Editing a minibinder against a bacterial UPF0102 protein

The target is the UPF0102 protein OPDIPICF_00575 from a BD1-7 clade bacterium, or possibly one domain of it. Its site combines helical segments near the N-terminus with a strand and neighboring loops. All structures and binding outcomes here are calculated, not seen in experiments.

Target sequence: MLTDGIVIRLGTNTKTIGDYYEDVALDFLKEQGCQLVTRNFHSRRGEIDLIVKDDKTLVFVEVRFRRNPNYGSPLDTVTKDKQVKLTACAQYFLQTQAKYQHYECRFDAISITGDPDHLDIDWIKQAFVANS

Starting binder, 75 residues: SFRDNVREFIREYPDLVKGDPRAERAYRRMKELYAELDAANLLGTKAGQRRMMGIVLDVDELVNAKIAREEAANQ

Predicted structure:
Amino acid sequence: MLTDGIVIRLGTNTKTIGDYYEDVALDFLKEQGCQLVTRNFHSRRGEIDLIVKDDKTLVFVEVRFRRNPNYGSPLDTVTKDKQVKLTACAQYFLQTQAKYQHYECRFDAISITGDPDHLDIDWIKQAFVANS
Amino acid sequence: SFRDNVREFIREYPDLVKGDPRAERAYRRMKELYAELDAANLLGTKAGQRRMMGIVLDVDELVNAKIAREEAANQ
Repeated sequence: MLTDGIVIRLGTNTKTIGDYYEDVALDFLKEQGCQLVTRNFHSRRGEIDLIVKDDKTLVFVEVRFRRNPNYGSPLDTVTKDKQVKLTACAQYFLQTQAKYQHYECRFDAISITGDPDHLDIDWIKQAFVANS
Repeated sequence: SFRDNVREFIREYPDLVKGDPRAERAYRRMKELYAELDAANLLGTKAGQRRMMGIVLDVDELVNAKIAREEAANQ
């Protein structure tokens, strides 16, 4: 029933728009020499947009998009709530993937701004450091 | 697929745009562009997807602005 859902607009903005900009981010990372490991990794504790290899480092990537960079909070930061979820989800990934347990790991963000014909892509390496 | 994601977006928005003439007009233009690009077999191309996403973002912004005005009016 859309009547009750209209008040909060759940799901519509994030799925269609998010999927498109995750593809943009993945193409960018591949152009930079990264290799895709998996995308849209889900666990009970959270989800990770992209997991890639950057040389010998396993990278957990958060993708952010904002059409106008002058509105909202800074895109080069990851909120504390998101950091907790990403860290828990990454720990689960490593626990279930023996071949990556010896890799050094990093949490990056890809910030995308602008219109589809003129995007600005900023790769923020080590957007935060996870506390063990 | 991109085609399926845009089709789902179109299906979810008719009630969200209702009552705002600017949003309704942008929504109709979005459906027209989708039909044109689909008929021309351009939804699989990067250029077609960029054109399509431009109007998807326009509709989304108008709907978000409508909702923000409605929320402010309840204060």

The binder starts with helices 1 and 3 facing the target. Each trial edits the working design, the best so far, and is compared with it. Target residues are always marked as such, and all others belong to the binder.

1. Problem: What does N5→L + E12→I + R50→L do to helices 1 and 3? Solution: It is predicted to weaken binding sharply, leaving no reliable placement. N5 normally hydrogen-bonds to target T16 and D19, E12 rests against target T12, and R50 forms a salt bridge with target D117. Hydrocarbon side chains cannot supply those polar bonds, a plausible cause.

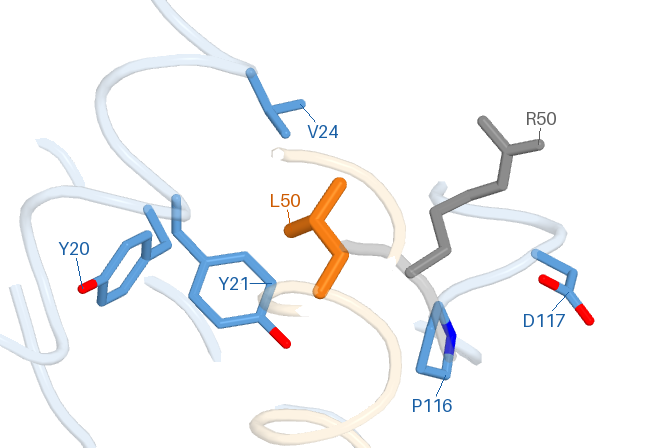
R50→L near target P116 and D117, with the old side chain gray, the new one orange and target residues blue. Throughout, dashed lines are the polar contacts of just the one model drawn; the text goes by what most predictions agree on, which may be fewer bonds.

2. Problem: How does F2→L + F9→L + D15→E + E61→Q fare? Solution: The modelled interaction gets much weaker, and the binder's position becomes uncertain. In helix 1, the leucines replace rings lying against target Y20 and T16, while D15 has no lasting partner. In helix 3, glutamine removes the charge that pairs E61 with target R67. Any of these losses could contribute.

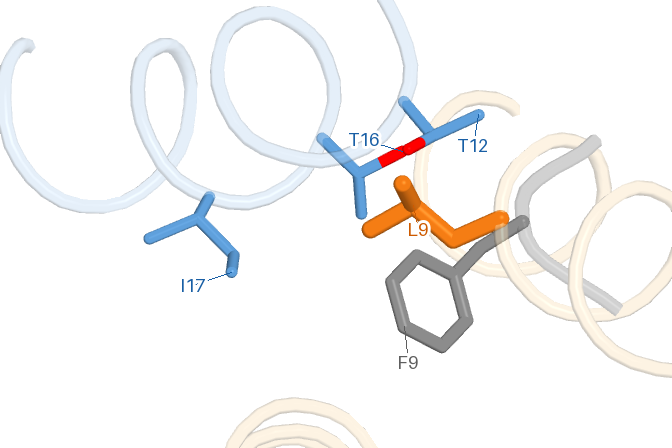
F9→L overlaid on the earlier pose, beside target T12, T16 and I17.

3. Problem: What follows from E8→Q + D60→Y + E61→W + V63→E? Solution: The variant underperforms in silico. Y60 lies against target L10, T14 and I17, and W61 reaches target Y71, but the salt bridges to target R9 and R67 from these helix 3 positions disappear. Q8 and E63 offer little contact. The new rings apparently fail to repay the lost charge pairs.

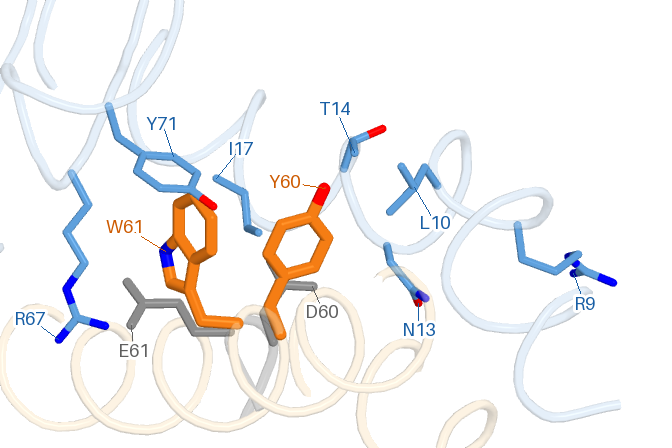
D60→Y + E61→W among target R9, L10, I17, R67 and Y71.

4. Problem: What is the effect of N5→W + R50→L + L57→E? Solution: Predicted binding is greatly reduced, with no dependable complex to inspect. Beyond altering the polar partners of target D19 and D117, this set puts a charge in the middle of helix 3. There L57 nestles among target I17, F65, R67 and P116, a largely nonpolar patch that probably suits a carboxylate poorly.

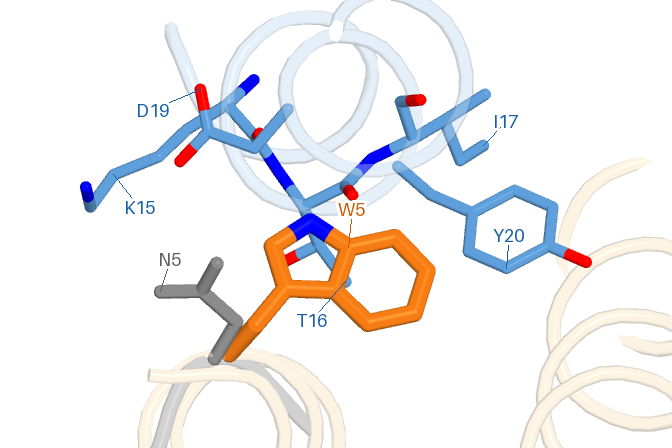
N5→W overlaid on the earlier pose, near target T16, D19 and Y20.

5. Problem: How does helix 3 take K46→A + D60→N + E61→D + N64→Q? Solution: Predicted binding is essentially unchanged, so the working design stays. The salt bridges from K46 to target D27 and from D60 to target R9 vanish. However, D61 still pairs with target R67, Q64 still hydrogen-bonds to target R9, and E71 picks up a bridge to that same arginine, perhaps compensating.

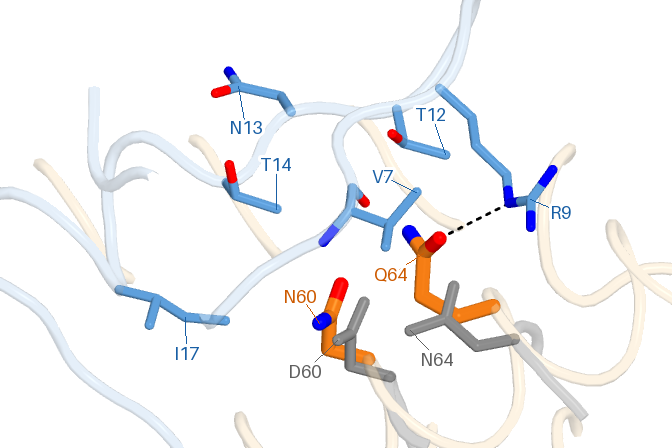
D60→N + N64→Q beside target R9, T14 and I17.

6. Problem: Where does E8→P + E12→Q + D60→E leave the design? Solution: It comes out behind in the prediction. The binder moves, and Q12 finds the backbone of target I6. E60 still touches target I17 but makes no bridge to target R9, and N5 loses its bond to target D19. Proline, which lacks a backbone NH, may also disturb helix 1.

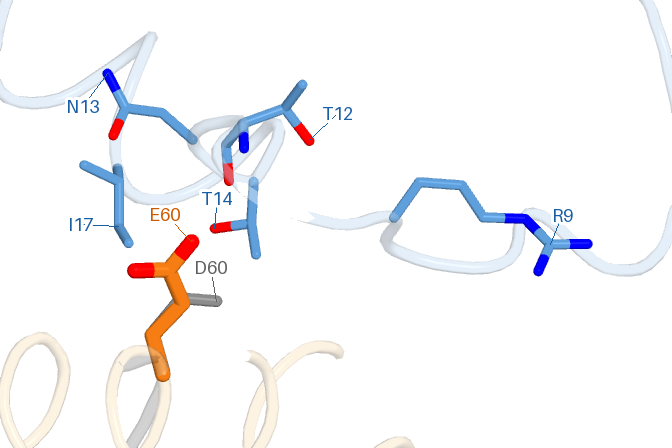
D60→E near target R9, T14 and I17.

7. Problem: What happens with E8→D + D58→N + E71→R? Solution: The modelled interaction weakens greatly, and no convincing arrangement emerges. Of the original residues, only D58 in helix 3 has a steady partner, target R67. Losing that salt bridge is a reasonable suspect, though aspartate's poorer helix propensity at position 8 and the charge reversal at 71 could also matter.

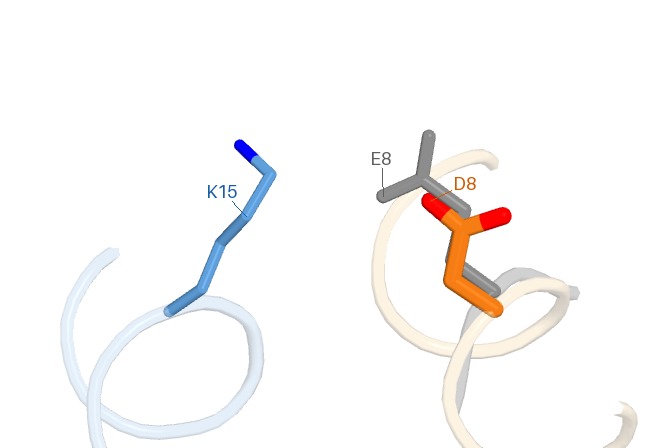
E8→D overlaid on the earlier pose, near target K15.

8. Problem: What comes of Y13→H + G54→K + V56→I? Solution: The variant outperforms in silico and becomes the working design. In helix 3, the larger I56 settles against target I17, which valine only grazes, and K54 reaches lightly toward target D115 and D117. In helix 1, H13 stays against target T12 but gives up tyrosine's hydrogen bond to target R9. Fuller nonpolar contact and a positive charge near acids may help, although no edit is tested alone.

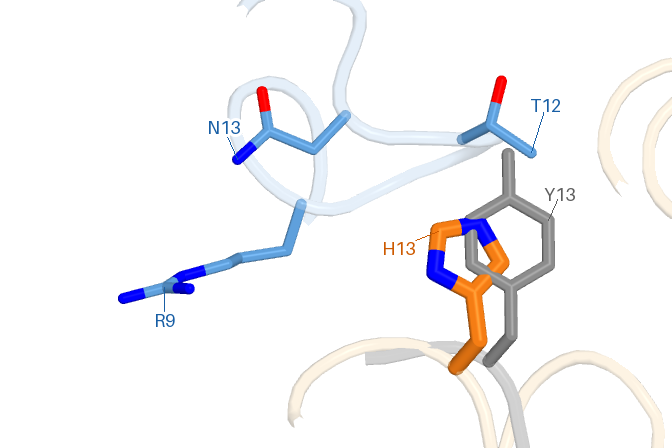
Y13→H beside target R9, T12 and N13.

9. Problem: How does helix 3 respond to K46→P + K54→R + L57→E + D60→F? Solution: It falls far behind in the prediction, without a trustworthy binding geometry. Arginine keeps the charge at 54, but proline interrupts the helix and removes the partner of target D27. Glutamate again replaces the central leucine, and phenylalanine cannot make the hydrogen bond D60 now forms with target T12.

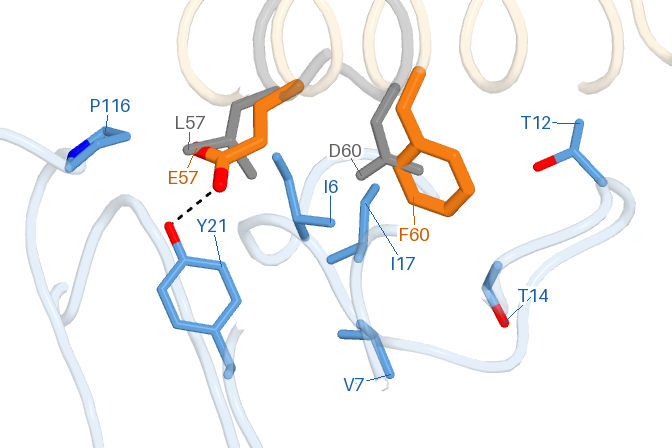
L57→E + D60→F with target T12, I17, Y21 and P116.

10. Problem: What does H13→W + L57→I + D60→N + V63→A change? Solution: It is predicted to weaken binding substantially. The binder repositions, with W13 against target N13 and I57 touching target Y21 in place of target I17. Both N60 and A63 lose touch with target T12, and E12 lets go of target N13. Shape may matter at 57 as well as hydrophobicity, but the accompanying edits blur that inference.

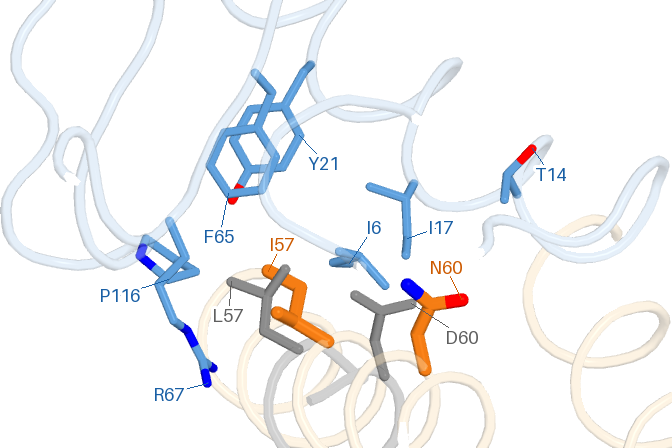
L57→I + D60→N among target I17, Y21, F65 and R67.

11. Problem: What is the result of N5→Y + L57→E + D60→Y? Solution: Predicted binding drops steeply, and the model cannot place the binder reliably. Bulky rings replace the small residues that hydrogen-bond to target T16, D19 and T12, while an acid faces the patch around target F65. Crowding and a partly buried charge are both possible causes.

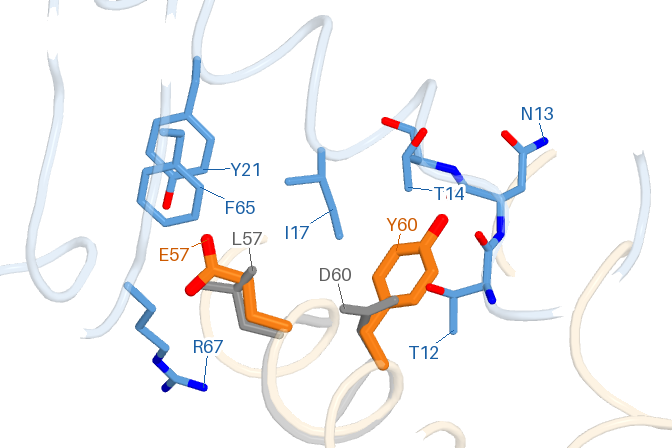
L57→E + D60→Y overlaid on the earlier pose, near target T12, I17 and F65.

12. Problem: How does R7→A + P14→E + R22→E + R25→E in helices 1 and 2 perform? Solution: The modelled interaction gets stronger, and all these edits enter the working design. None of these positions holds the target before or after, so direct contacts do not explain the gain. Elsewhere, H13 and N64 gain hydrogen bonds to target R9 and F9 meets target T14, while E12 releases target N13. A more negative binder may suit the basic residues of the site, or replacing proline may help helix 1 settle.

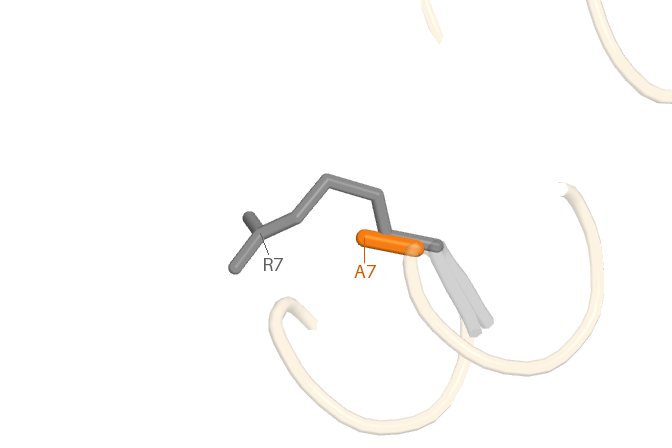
R7→A, with no target residue close enough to be drawn.

13. Problem: What does E8→A + Q49→L + I56→A + N64→D bring? Solution: The variant underperforms badly in silico. D64 forms a salt bridge with target R9, and K54 gains one with target D115. Yet A56 no longer reaches target I17, N5 loses a hydrogen bond to target K15, A8 leaves that lysine, and L49 only brushes target Y20. Added charge pairs seem unable to offset these losses.

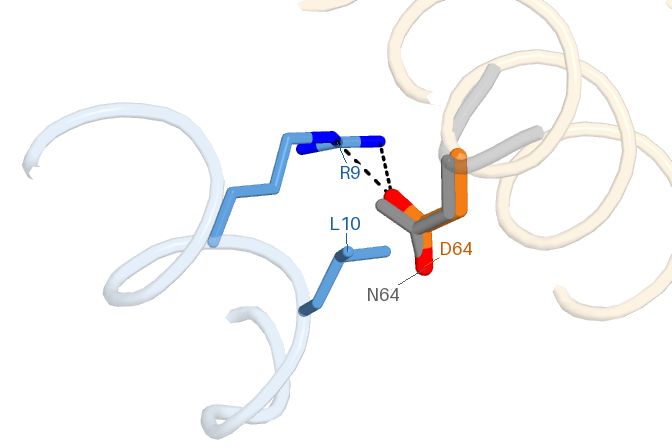
N64→D beside target R9 and L10.

14. Problem: How does the design handle E8→H + F9→W + L57→D? Solution: Predicted binding is heavily reduced, and no credible docking remains. Histidine removes an acid near target K15, and tryptophan enlarges the ring lying against target T14 and T16. Aspartate, short and charged, is probably a poor substitute for leucine between target I17 and F65.

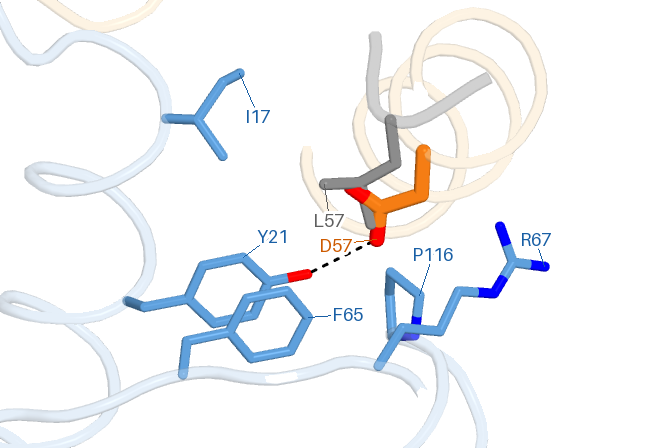
L57→D among target I17, F65, R67 and P116.

15. Problem: What happens under E8→Q + K54→Q + L57→K + E71→R? Solution: The design comes out far behind in the prediction, with its placement unresolved. Glutamine cannot keep the salt bridge K54 now makes with target D117, and lysine at 57 would bring positive charge close to target R67. Positions 8 and 71 originally make only glancing contacts, so the middle of helix 3 is the likelier source.

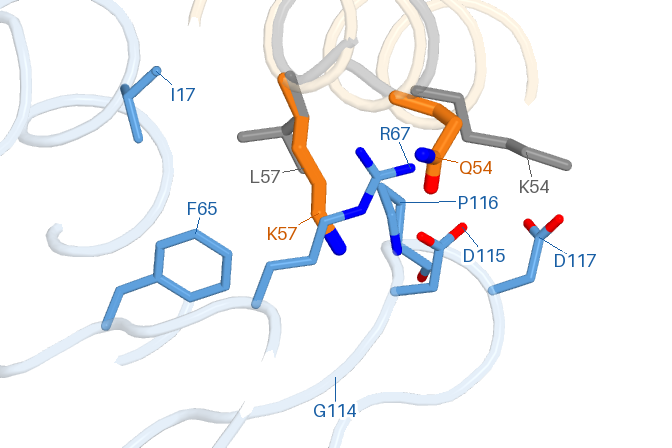
L57→K + K54→Q overlaid on the earlier pose, near target F65, R67 and D117.

16. Problem: What is the effect of K54→T + V63→E + N64→D in helix 3? Solution: Predicted binding holds about level, and the working design is kept. T54 gives up the bridge to target D117, and H13 loses its bond to target R9, but E63 and D64 both pair with that arginine. The changes may cancel. N64→D is tolerated here, which suggests that its companions drive the loss in trial 13.

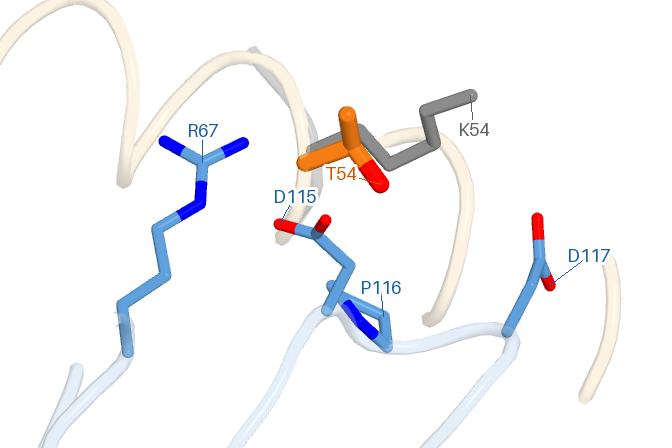
K54→T beside target R67, P116 and D117.

17. Problem: Where does E8→P + F9→P + Q49→I + D60→N lead? Solution: The modelled interaction becomes far weaker. I49 gains contact with target Y20, but the binder slides: P9 leaves target T14 and T16, F2 leaves target Y20, and N5 loses its bonds to target K15 and T16. N60 makes no bridge to target R9. Adjacent prolines probably distort helix 1.

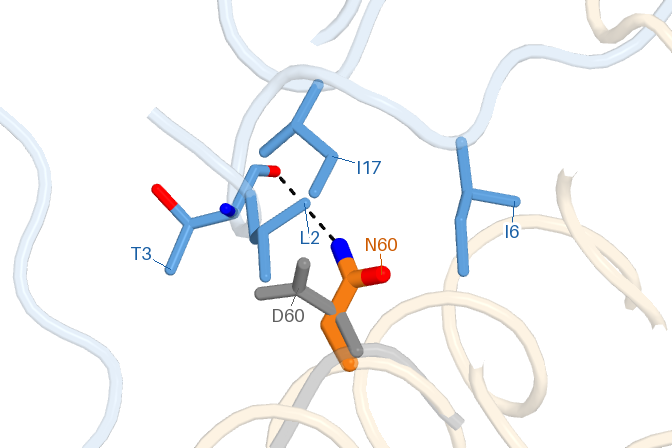
D60→N near target I6 and I17, with the old binder superposed on the new pose.

18. Problem: How does V6→Q + K54→Y + E61→Q fare? Solution: It is predicted to weaken binding severely, yielding no well-defined complex. V6 in helix 1 only skims target T16, whereas the helix 3 edits remove the charges that pair with target D117 and R67. Since trial 16 tolerates an uncharged residue at 54, tyrosine's bulk or the lost acid at 61 may matter more.

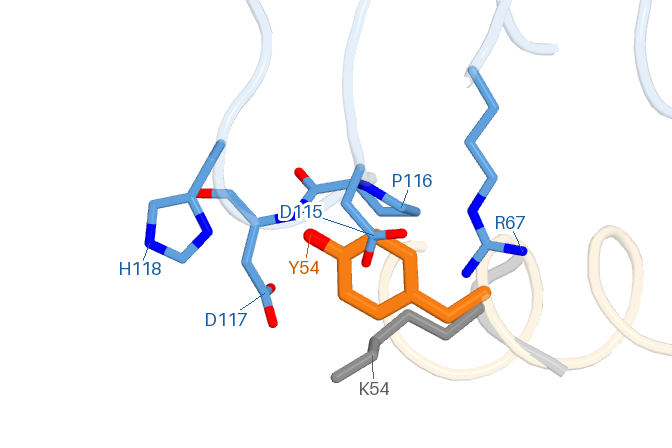
K54→Y overlaid on the earlier pose, near target R67, P116 and D117.

19. Problem: What does R50→S + L57→R + D60→E do to helix 3? Solution: The variant underperforms by a wide margin in silico and binds in another arrangement in the model. S50 leaves target P116 and D117, and E60 pairs with target R67 instead of target R9. R57 abandons the nonpolar patch and sits near target R67, where like charges presumably repel.

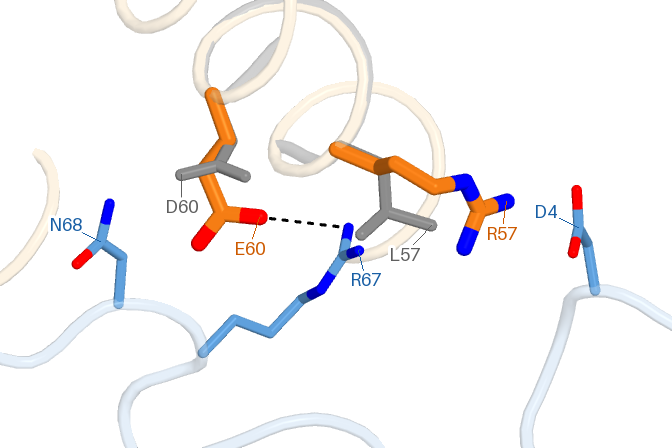
L57→R + D60→E near target D4, R67 and N68, with the old binder superposed on the new pose.

The best design overall comes from trial 12 and carries R7→A + Y13→H + P14→E + R22→E + R25→E + G54→K + V56→I. Its predicted binding is much improved over the start, and its interface is modelled with confidence.

Final sequence: SFRDNVAEFIREHEDLVKGDPEAEEAYRRMKELYAELDAANLLGTKAGQRRMMKIILDVDELVNAKIAREEAANQ

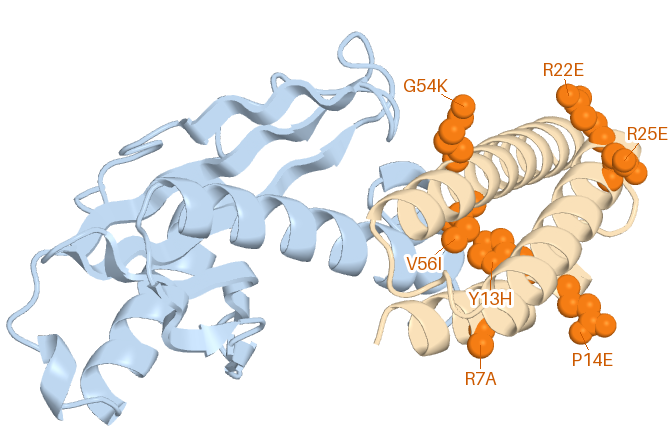
The whole final complex, with the target pale blue, the binder pale orange and side chains that differ from the start as orange spheres.

What does this target want? Because edits always come in groups, the lessons for single positions are inferences. The predictions favor a nonpolar center on helix 3, with L57 against target I17, F65 and P116, and M53 and I56 also covering target I17. Every set that replaces L57 does much worse, even with isoleucine.

Around that center, they favor complementary charge: R50 toward target D117, and acids at 58 and 61 toward target R67. K54 also pairs with target D117 but appears replaceable. Target R9 takes polar or acidic partners, here H13, D60 and N64, with some freedom in which positions supply them.

On helix 1, the predictions favor F2 against target Y20, F9 against target T14 and T16, and a small hydrogen-bonding N5 for target K15, T16 and D19. Away from the interface, the set with fewer arginines and more glutamates is preferred. They argue against charge at 57, prolines within the contacting helices, and trading the polar residues at 5, 60 and 61 for large rings.